Substitutions in a nanobody against a bacterial YcfA family protein

The target is a bacterial YcfA family protein: MSPRLPNITAKEAASAFAKAGFKLVGQRGSHARMKNAEGVQIVIPMHTGDIKRPLLKAAIKQAGLTETEFRKLL

The starting nanobody, numbered sequentially along its chain, is: QVQLQESGGGLVQAGGSLRLSCKASGIILSTMLTTWYRQAPGKERELVALITSNGYPVTVDSVKGRFTISRDNVQNTVYLEMNNLKPEDTAVYYCNAKRLGGKPEYWGQGTQVTVSS

Predicted structure:
């Protein structure tokens, strides 16, 4: 019964995480790493196209956001 | 030790305005995600607005154009300005604060908003 996350690109996800206070701190291969002021780190796959949904959900959880909160930052 | 204290609720006629305050002690809201929820009798608690540690504000579509969330870092207080209030806005409003990536999460006791027609 949870609201649906839309399919989004890595750029769109990074923008939403930036609104939540995360900053790009590096990239290792095709994976970008973002970190907030509290030291929380997340990894965003930077492949072309939409982020695979399980990877997006994992990044949201790593950030400490609910999917509802994250969707509001899109 | 940590407290979130909501204030500013009350009884108001439809079309009126209220400003809710969520004042924090023991934590610093500019480092946290702060969210206003509301719960009407017999309904599930629902997110109304949030402001990120970066200061990015969001309101849900049902209150679009009527509610504004903001933060005063000097007073360590988050506000919900509610304009053009409607009877369907009647609820207990709760302030929630959490650090991203970890616990704990904090809740206020709630403040009643009642909008009469």
């Amino acid at each position: 019964m949870s609201p649906r996350l839309p399919n989004i690109t890595a750029k769109e996800a990074a923008s939403a995480f930036a609104k939540a206070g995360f900053k790009l701190v590096g990239q290792r291969g095709s994976h970008a790493r973002m970190k907030n002021a509290e030291g929380v780190q997340i990894v965003i796959p930077m492949h072309t196209g939409d982020i695979k949904r399980p990877l997006l959900k994992a990044a949201i959880k790593q950030a400490g956001l609910t999917e509802t909160e994250f969707r509001k930052l899109l | 030790q940590v407290q979130l204290q909501e204030s500013g609720g009350g009884l108001v006629q439809a079309g009126g305005s209220l400003r809710l305050s969520c004042k924090a002690s023991g934590i610093i809201l500019s480092t946290m995600l702060t969210t206003w929820y509301r719960q009407a009798p017999g309904k599930e608690r629902e997110l109304v607005a949030l402001i990120t540690s970066n200061g990015y504000p969001v309101t849900v579509d049902s209150v679009k154009g009527r509610f504004t969330i903001s933060r005063d870092n000097v007073q360590n207080t988050v506000y919900l300005e509610m304009n053009n209030l409607k009877p369907e806005d009647t609820a207990v409003y709760y302030c929630n604060a959490k650090r991203l990536g970890g616990k704990p999460e904090y809740w206020g006791q709630g403040t009643q908003v009642t909008v009469s027609s």

All structures and outcomes described here are computational predictions, not experimental measurements.

The first variant combines V58D in the nanobody's CDR2 with L100M in CDR3. In the starting design, V58 rests against target K72 and L100 against target L65. The modelled interaction gets weaker, and the starting design remains the baseline. No reliable binding geometry emerges, so the cost could come from the new charge at 58, the more flexible side chain at 100, or both.

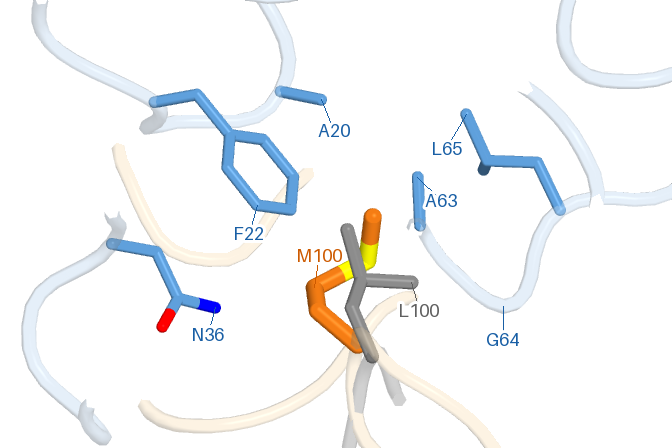
L100M near target N36, A63 and L65, with the old side chain in gray, the new one in orange and target residues in blue. Dashes in these pictures mark polar contacts in a single prediction; the text follows the consensus of the predictions, so the two can differ.

V58S changes only the valine that lies against target K72. The calculation favors it, and it enters the baseline. Serine keeps that contact and adds a hydrogen bond to the K72 backbone, while binder L47 now meets target T68 and binder L50 reaches K72. A small polar side chain probably lets this face of the nanobody settle closer to the target helix.

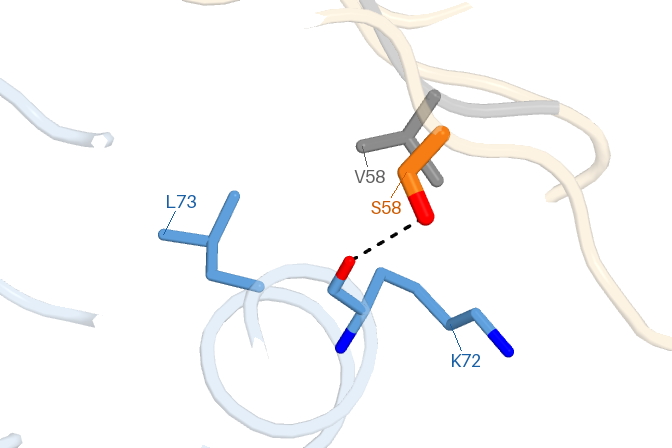
V58S beside target K72 and L73.

Next door, T59W replaces a threonine whose backbone hydrogen bonds to target K72. This is predicted to destabilize the complex severely. The variant cannot be placed on the target with confidence; perhaps the bulky indole obstructs the close approach that a main-chain bond requires.

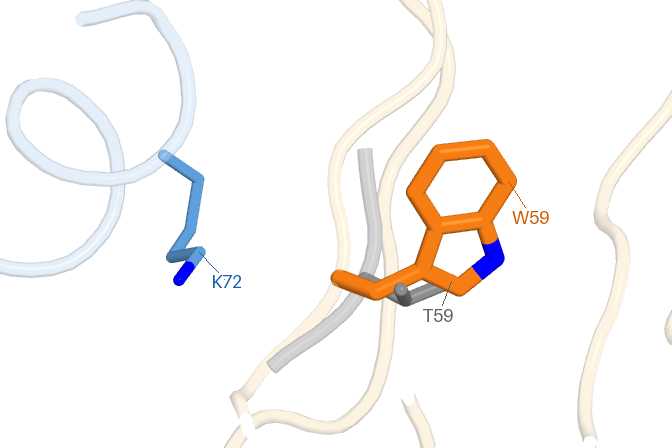
T59W near target K72, with the variant laid onto the baseline pose.

S53I puts a branched hydrophobic residue in place of a CDR2 serine that only grazes target A20. The variant is expected to be a weaker binder. Isoleucine makes contact with target G21, but the hydrogen bond from binder Y56 to target K19 disappears. Accommodating the extra bulk may shift the loop.

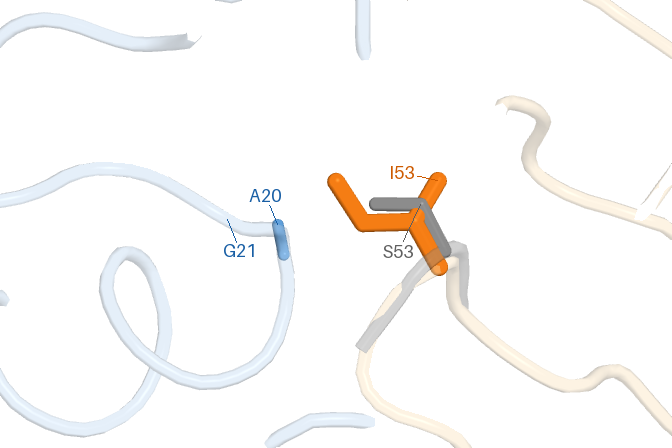
S53I beside target A20 and G21.

S53W gives the same serine, at the fringe of target A20, a large aromatic replacement. The calculation strongly disfavors it and finds no convincing arrangement of the complex. Taken with the isoleucine result, this suggests that position 53 has little room, even though serine makes so little contact there.

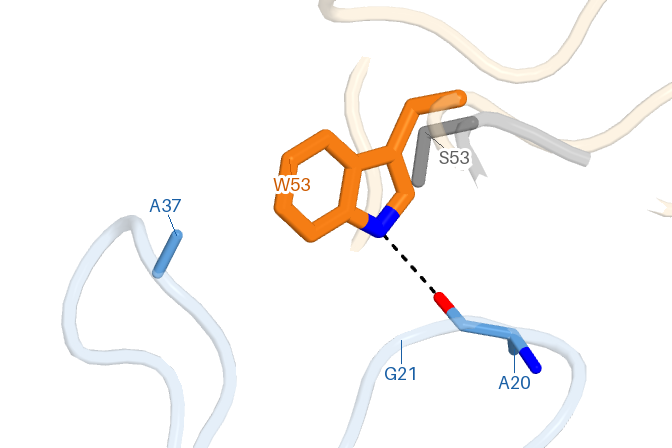
S53W with target A20, G21 and A37.

P57I replaces a CDR2 proline that has no consistent contact with the target. The substitution is expected to hurt. Isoleucine finds no lasting partner either, and binder Y56 again loses its hydrogen bond to target K19. The effect is presumably indirect: proline restricts the backbone and may help hold its neighbors in position.

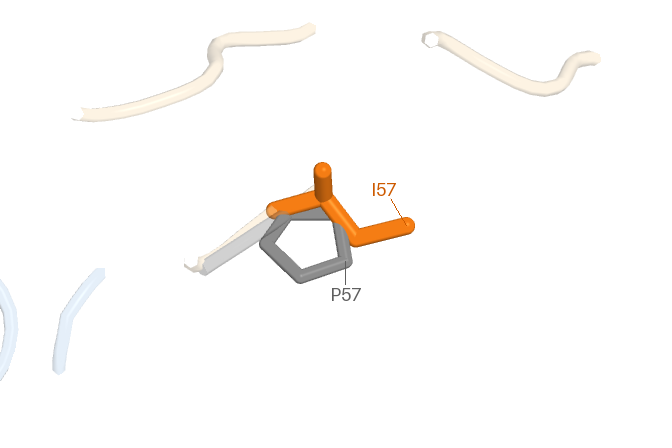
P57I in the binder, with no target residue near enough to be drawn.

In CDR3, R99E reverses the charge of an arginine that lies against target E38 and forms a salt bridge with it. The modelled interaction weakens. The new carboxylate sits close to that of E38, so the likely cause is an attraction turned into a repulsion. The bond between binder Y56 and target K19 is also lost.

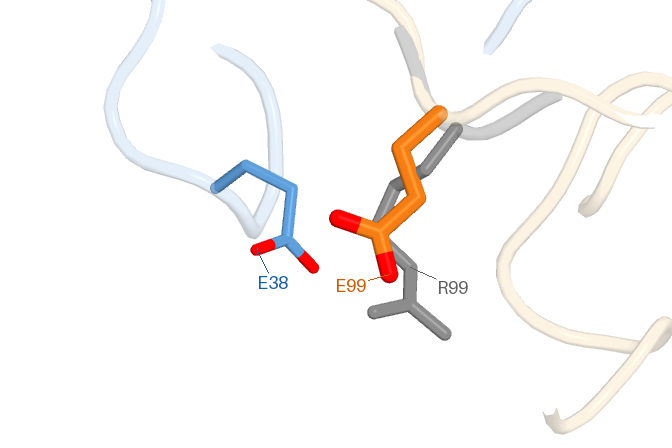
R99E beside target E38.

The next variant pairs L50I with S58E. Binder L50 touches target E69 and K72, while S58 contacts K72 and hydrogen bonds to its backbone. Together the substitutions are expected to hurt badly. I50 reaches only E69, and E58 still touches K72 but loses the backbone bond without gaining a salt bridge. The fit along the helix seems to suffer at both positions, though their shares of the damage cannot be separated.

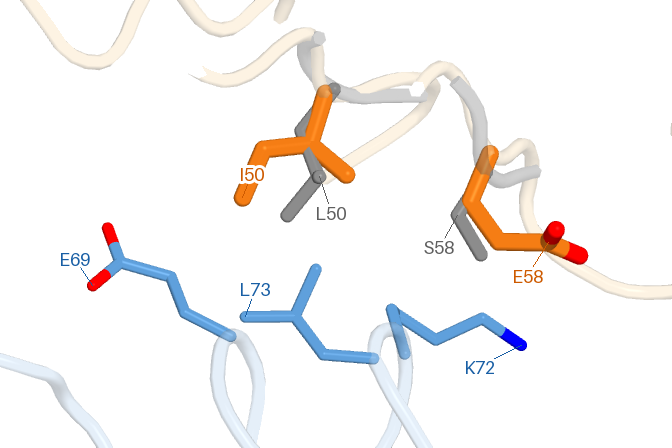
L50I and S58E with target E69, K72 and L73.

T59S removes a methyl group from the threonine whose main chain bonds to target K72. Predicted binding is essentially unchanged, and the baseline keeps threonine. Serine makes the same backbone bond, as is reasonable for a contact that does not use the side chain. Binder Y56 loses its hydrogen bond to target K19 here too, which suggests that this loss alone does not explain the earlier setbacks.

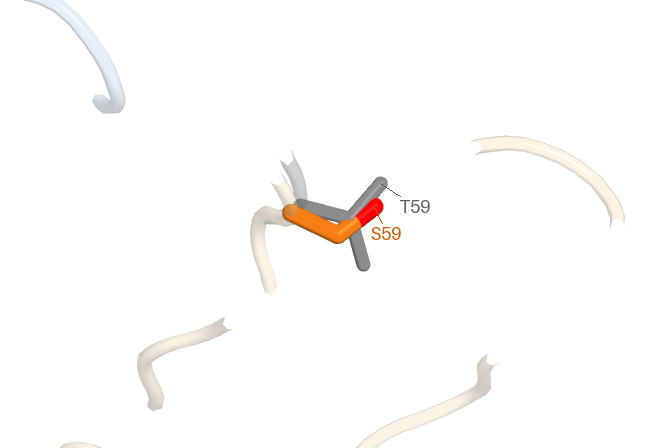
T59S in the binder, with no target residue within drawing distance.

N54G removes the side chain of a CDR2 asparagine that hydrogen bonds to the backbone of target A18. The calculation disfavors the change. Glycine has no persistent contact with the target, so the likely cost is an emptied contact position, possibly along with a more flexible loop.

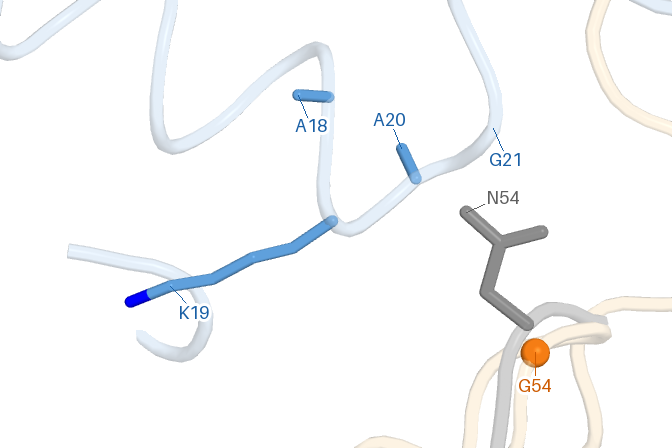
N54G alongside target A18, K19, A20 and G21.

K98L exchanges a CDR3 lysine that makes both a salt bridge with target E69 and a hydrogen bond to the backbone of target G64. A much weaker binder is expected, and the model gives no dependable placement. Leucine's side chain can make neither interaction, which points to the lysine's amino group as an anchor of the interface.

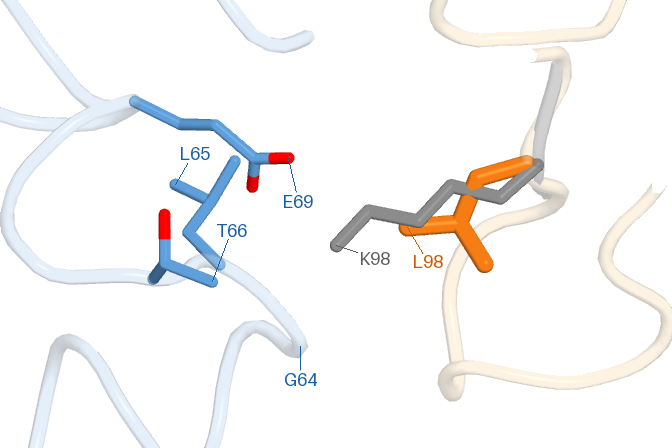
K98L overlaid on the baseline pose, with target G64, L65, T66 and E69.

L50R and Y56Q come together in one variant. Binder L50 sits against target E69 and K72; binder Y56 lies against target K19 and L73 and hydrogen bonds to K19. The modelled interaction becomes far weaker, with no well-defined complex to inspect. Both substitutions trade a largely nonpolar packing surface for a flexible polar side chain, and either could be responsible.

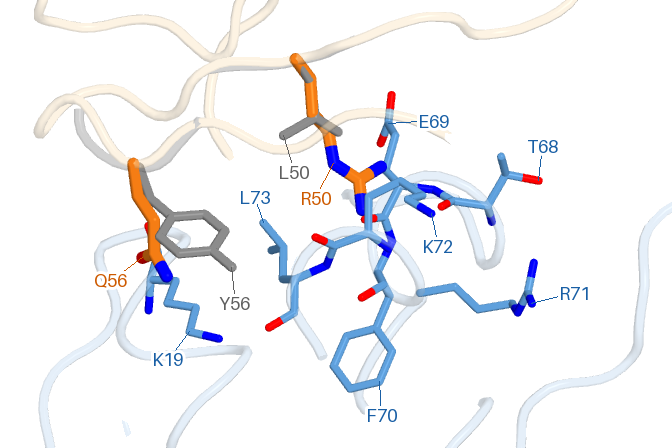
L50R and Y56Q overlaid on the baseline pose, with target residues including K19, E69, K72 and L73.

Y56H alters the tyrosine alone, putting a smaller ring where it spans target K19 and L73. This is predicted to destabilize the complex. Histidine still touches K19, but neither hydrogen bonds to it nor reaches L73. Since the hydrogen bond appears dispensable in T59S, the missing hydrophobic contact with L73 is the more plausible cause.

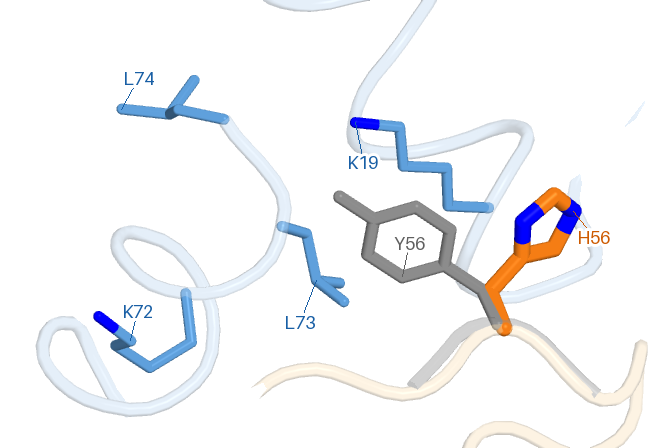
Y56H with target K19, K72, L73 and L74.

Another variant combines T31S in CDR1 with N54E in CDR2. T31 has no regular partner on the target, and N54 bonds to the backbone of target A18. The modelled interaction gets stronger, and both substitutions join the baseline. S31 remains without steady contact, while E54 gives up the A18 bond and lies against target K19 and G21; binder Y56 also loses its bond to K19. The new packing, perhaps aided by a negative charge near the lysine, could account for the gain, but neither substitution is tested alone.

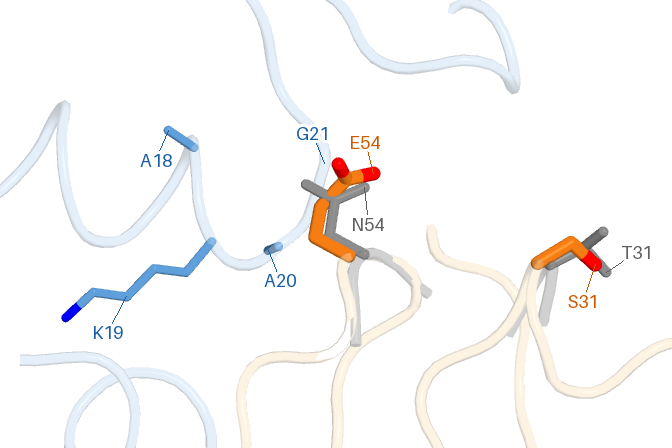
N54E and T31S, with target A18, K19, A20 and G21.

T52Y enlarges a CDR2 threonine that nestles against target K19 and A20 and hydrogen bonds to the K19 backbone. It is heavily disfavored by the calculation, which yields no trustworthy binding mode. Threonine holds its hydroxyl close to the main chain, and a tyrosine probably can neither fit the same space nor reproduce that bond.

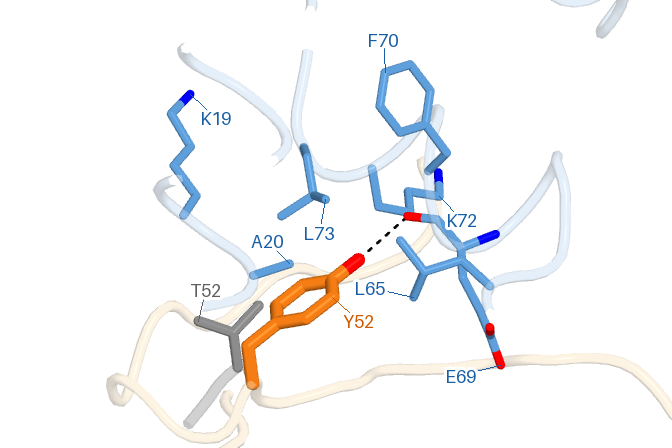
T52Y among target residues including K19, A20, E69 and L73.

L33Y and Y56F together change the CDR1 leucine that contacts target E69 and the tyrosine that rests on target K19 and L73. The predicted complex is greatly destabilized, and its geometry is too uncertain to assign contacts. Phenylalanine preserves the ring at 56, so crowding by the larger residue at 33 is a reasonable suspicion, although a role for the missing hydroxyl cannot be excluded.

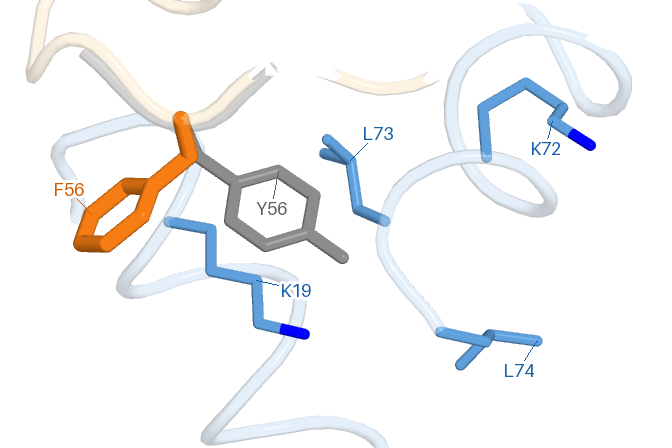
Y56F overlaid on the baseline pose, with target K19, K72, L73 and L74.

G55A adds a methyl group to a CDR2 glycine that makes no sustained contact with the target. This variant is expected to be a stronger binder and becomes the baseline. Alanine does not engage the target steadily either, so the contacts do not explain the gain. It may reduce the loop's flexibility.

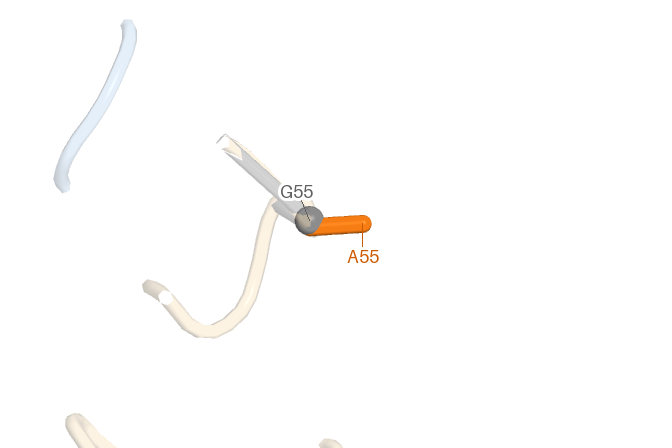
G55A in the binder, with no target residue close enough to show.

The best design carries T31S, N54E, G55A and V58S. Its interface is modelled with confidence, and it is predicted to bind much more strongly than the starting nanobody. Its sequence is: QVQLQESGGGLVQAGGSLRLSCKASGIILSSMLTTWYRQAPGKERELVALITSEAYPSTVDSVKGRFTISRDNVQNTVYLEMNNLKPEDTAVYYCNAKRLGGKPEYWGQGTQVTVSS

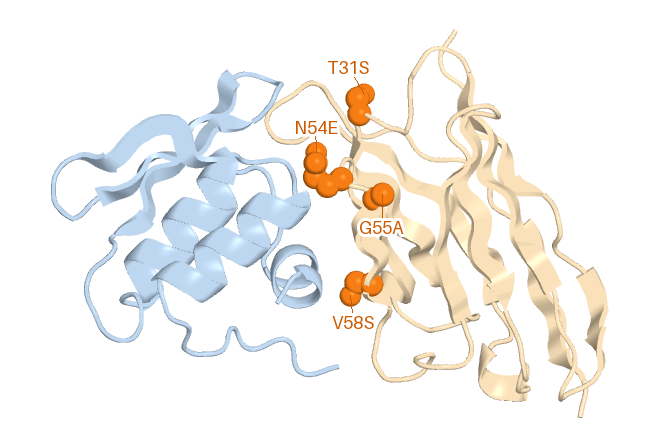
The whole final complex, with the target in pale blue, the binder in pale orange and the side chains that differ from the start as orange spheres.

The predictions favor a binder that fits closely along the target helix bearing T68, E69, K72 and L73. Binder leucines 33, 47 and 50 supply packing, and tyrosine at 56 spans target L73 and K19, its reach apparently mattering more than its hydrogen bond. Position 58 does best with a small serine that bonds to the target's K72 backbone; both variants with an acid there fare poorly, though each carries a second substitution. Position 59 binds through its main chain and accepts threonine or serine.

Around target K19 to G21, the calculations prefer a compact threonine at binder position 52, a small residue at 53, and a side chain at 54 that reaches the target, with glutamate favored in combination with T31S. Alanine at 55 and proline at 57 are preferred without steady contact, possibly because they shape CDR2. In CDR3, the predictions favor lysine at 98 for target E69 and the G64 backbone, and arginine over glutamate at 99 beside target E38, although the final model shows only packing there. Binder L100 rests on target L65 and, in that model, bonds through its backbone to target N36.

The changes the predictions argue against are added bulk at binder positions 52, 53 and 59, loss of the charged anchor at 98, a negative charge facing target E38, and side chains at 54 or 56 too short to maintain their contacts.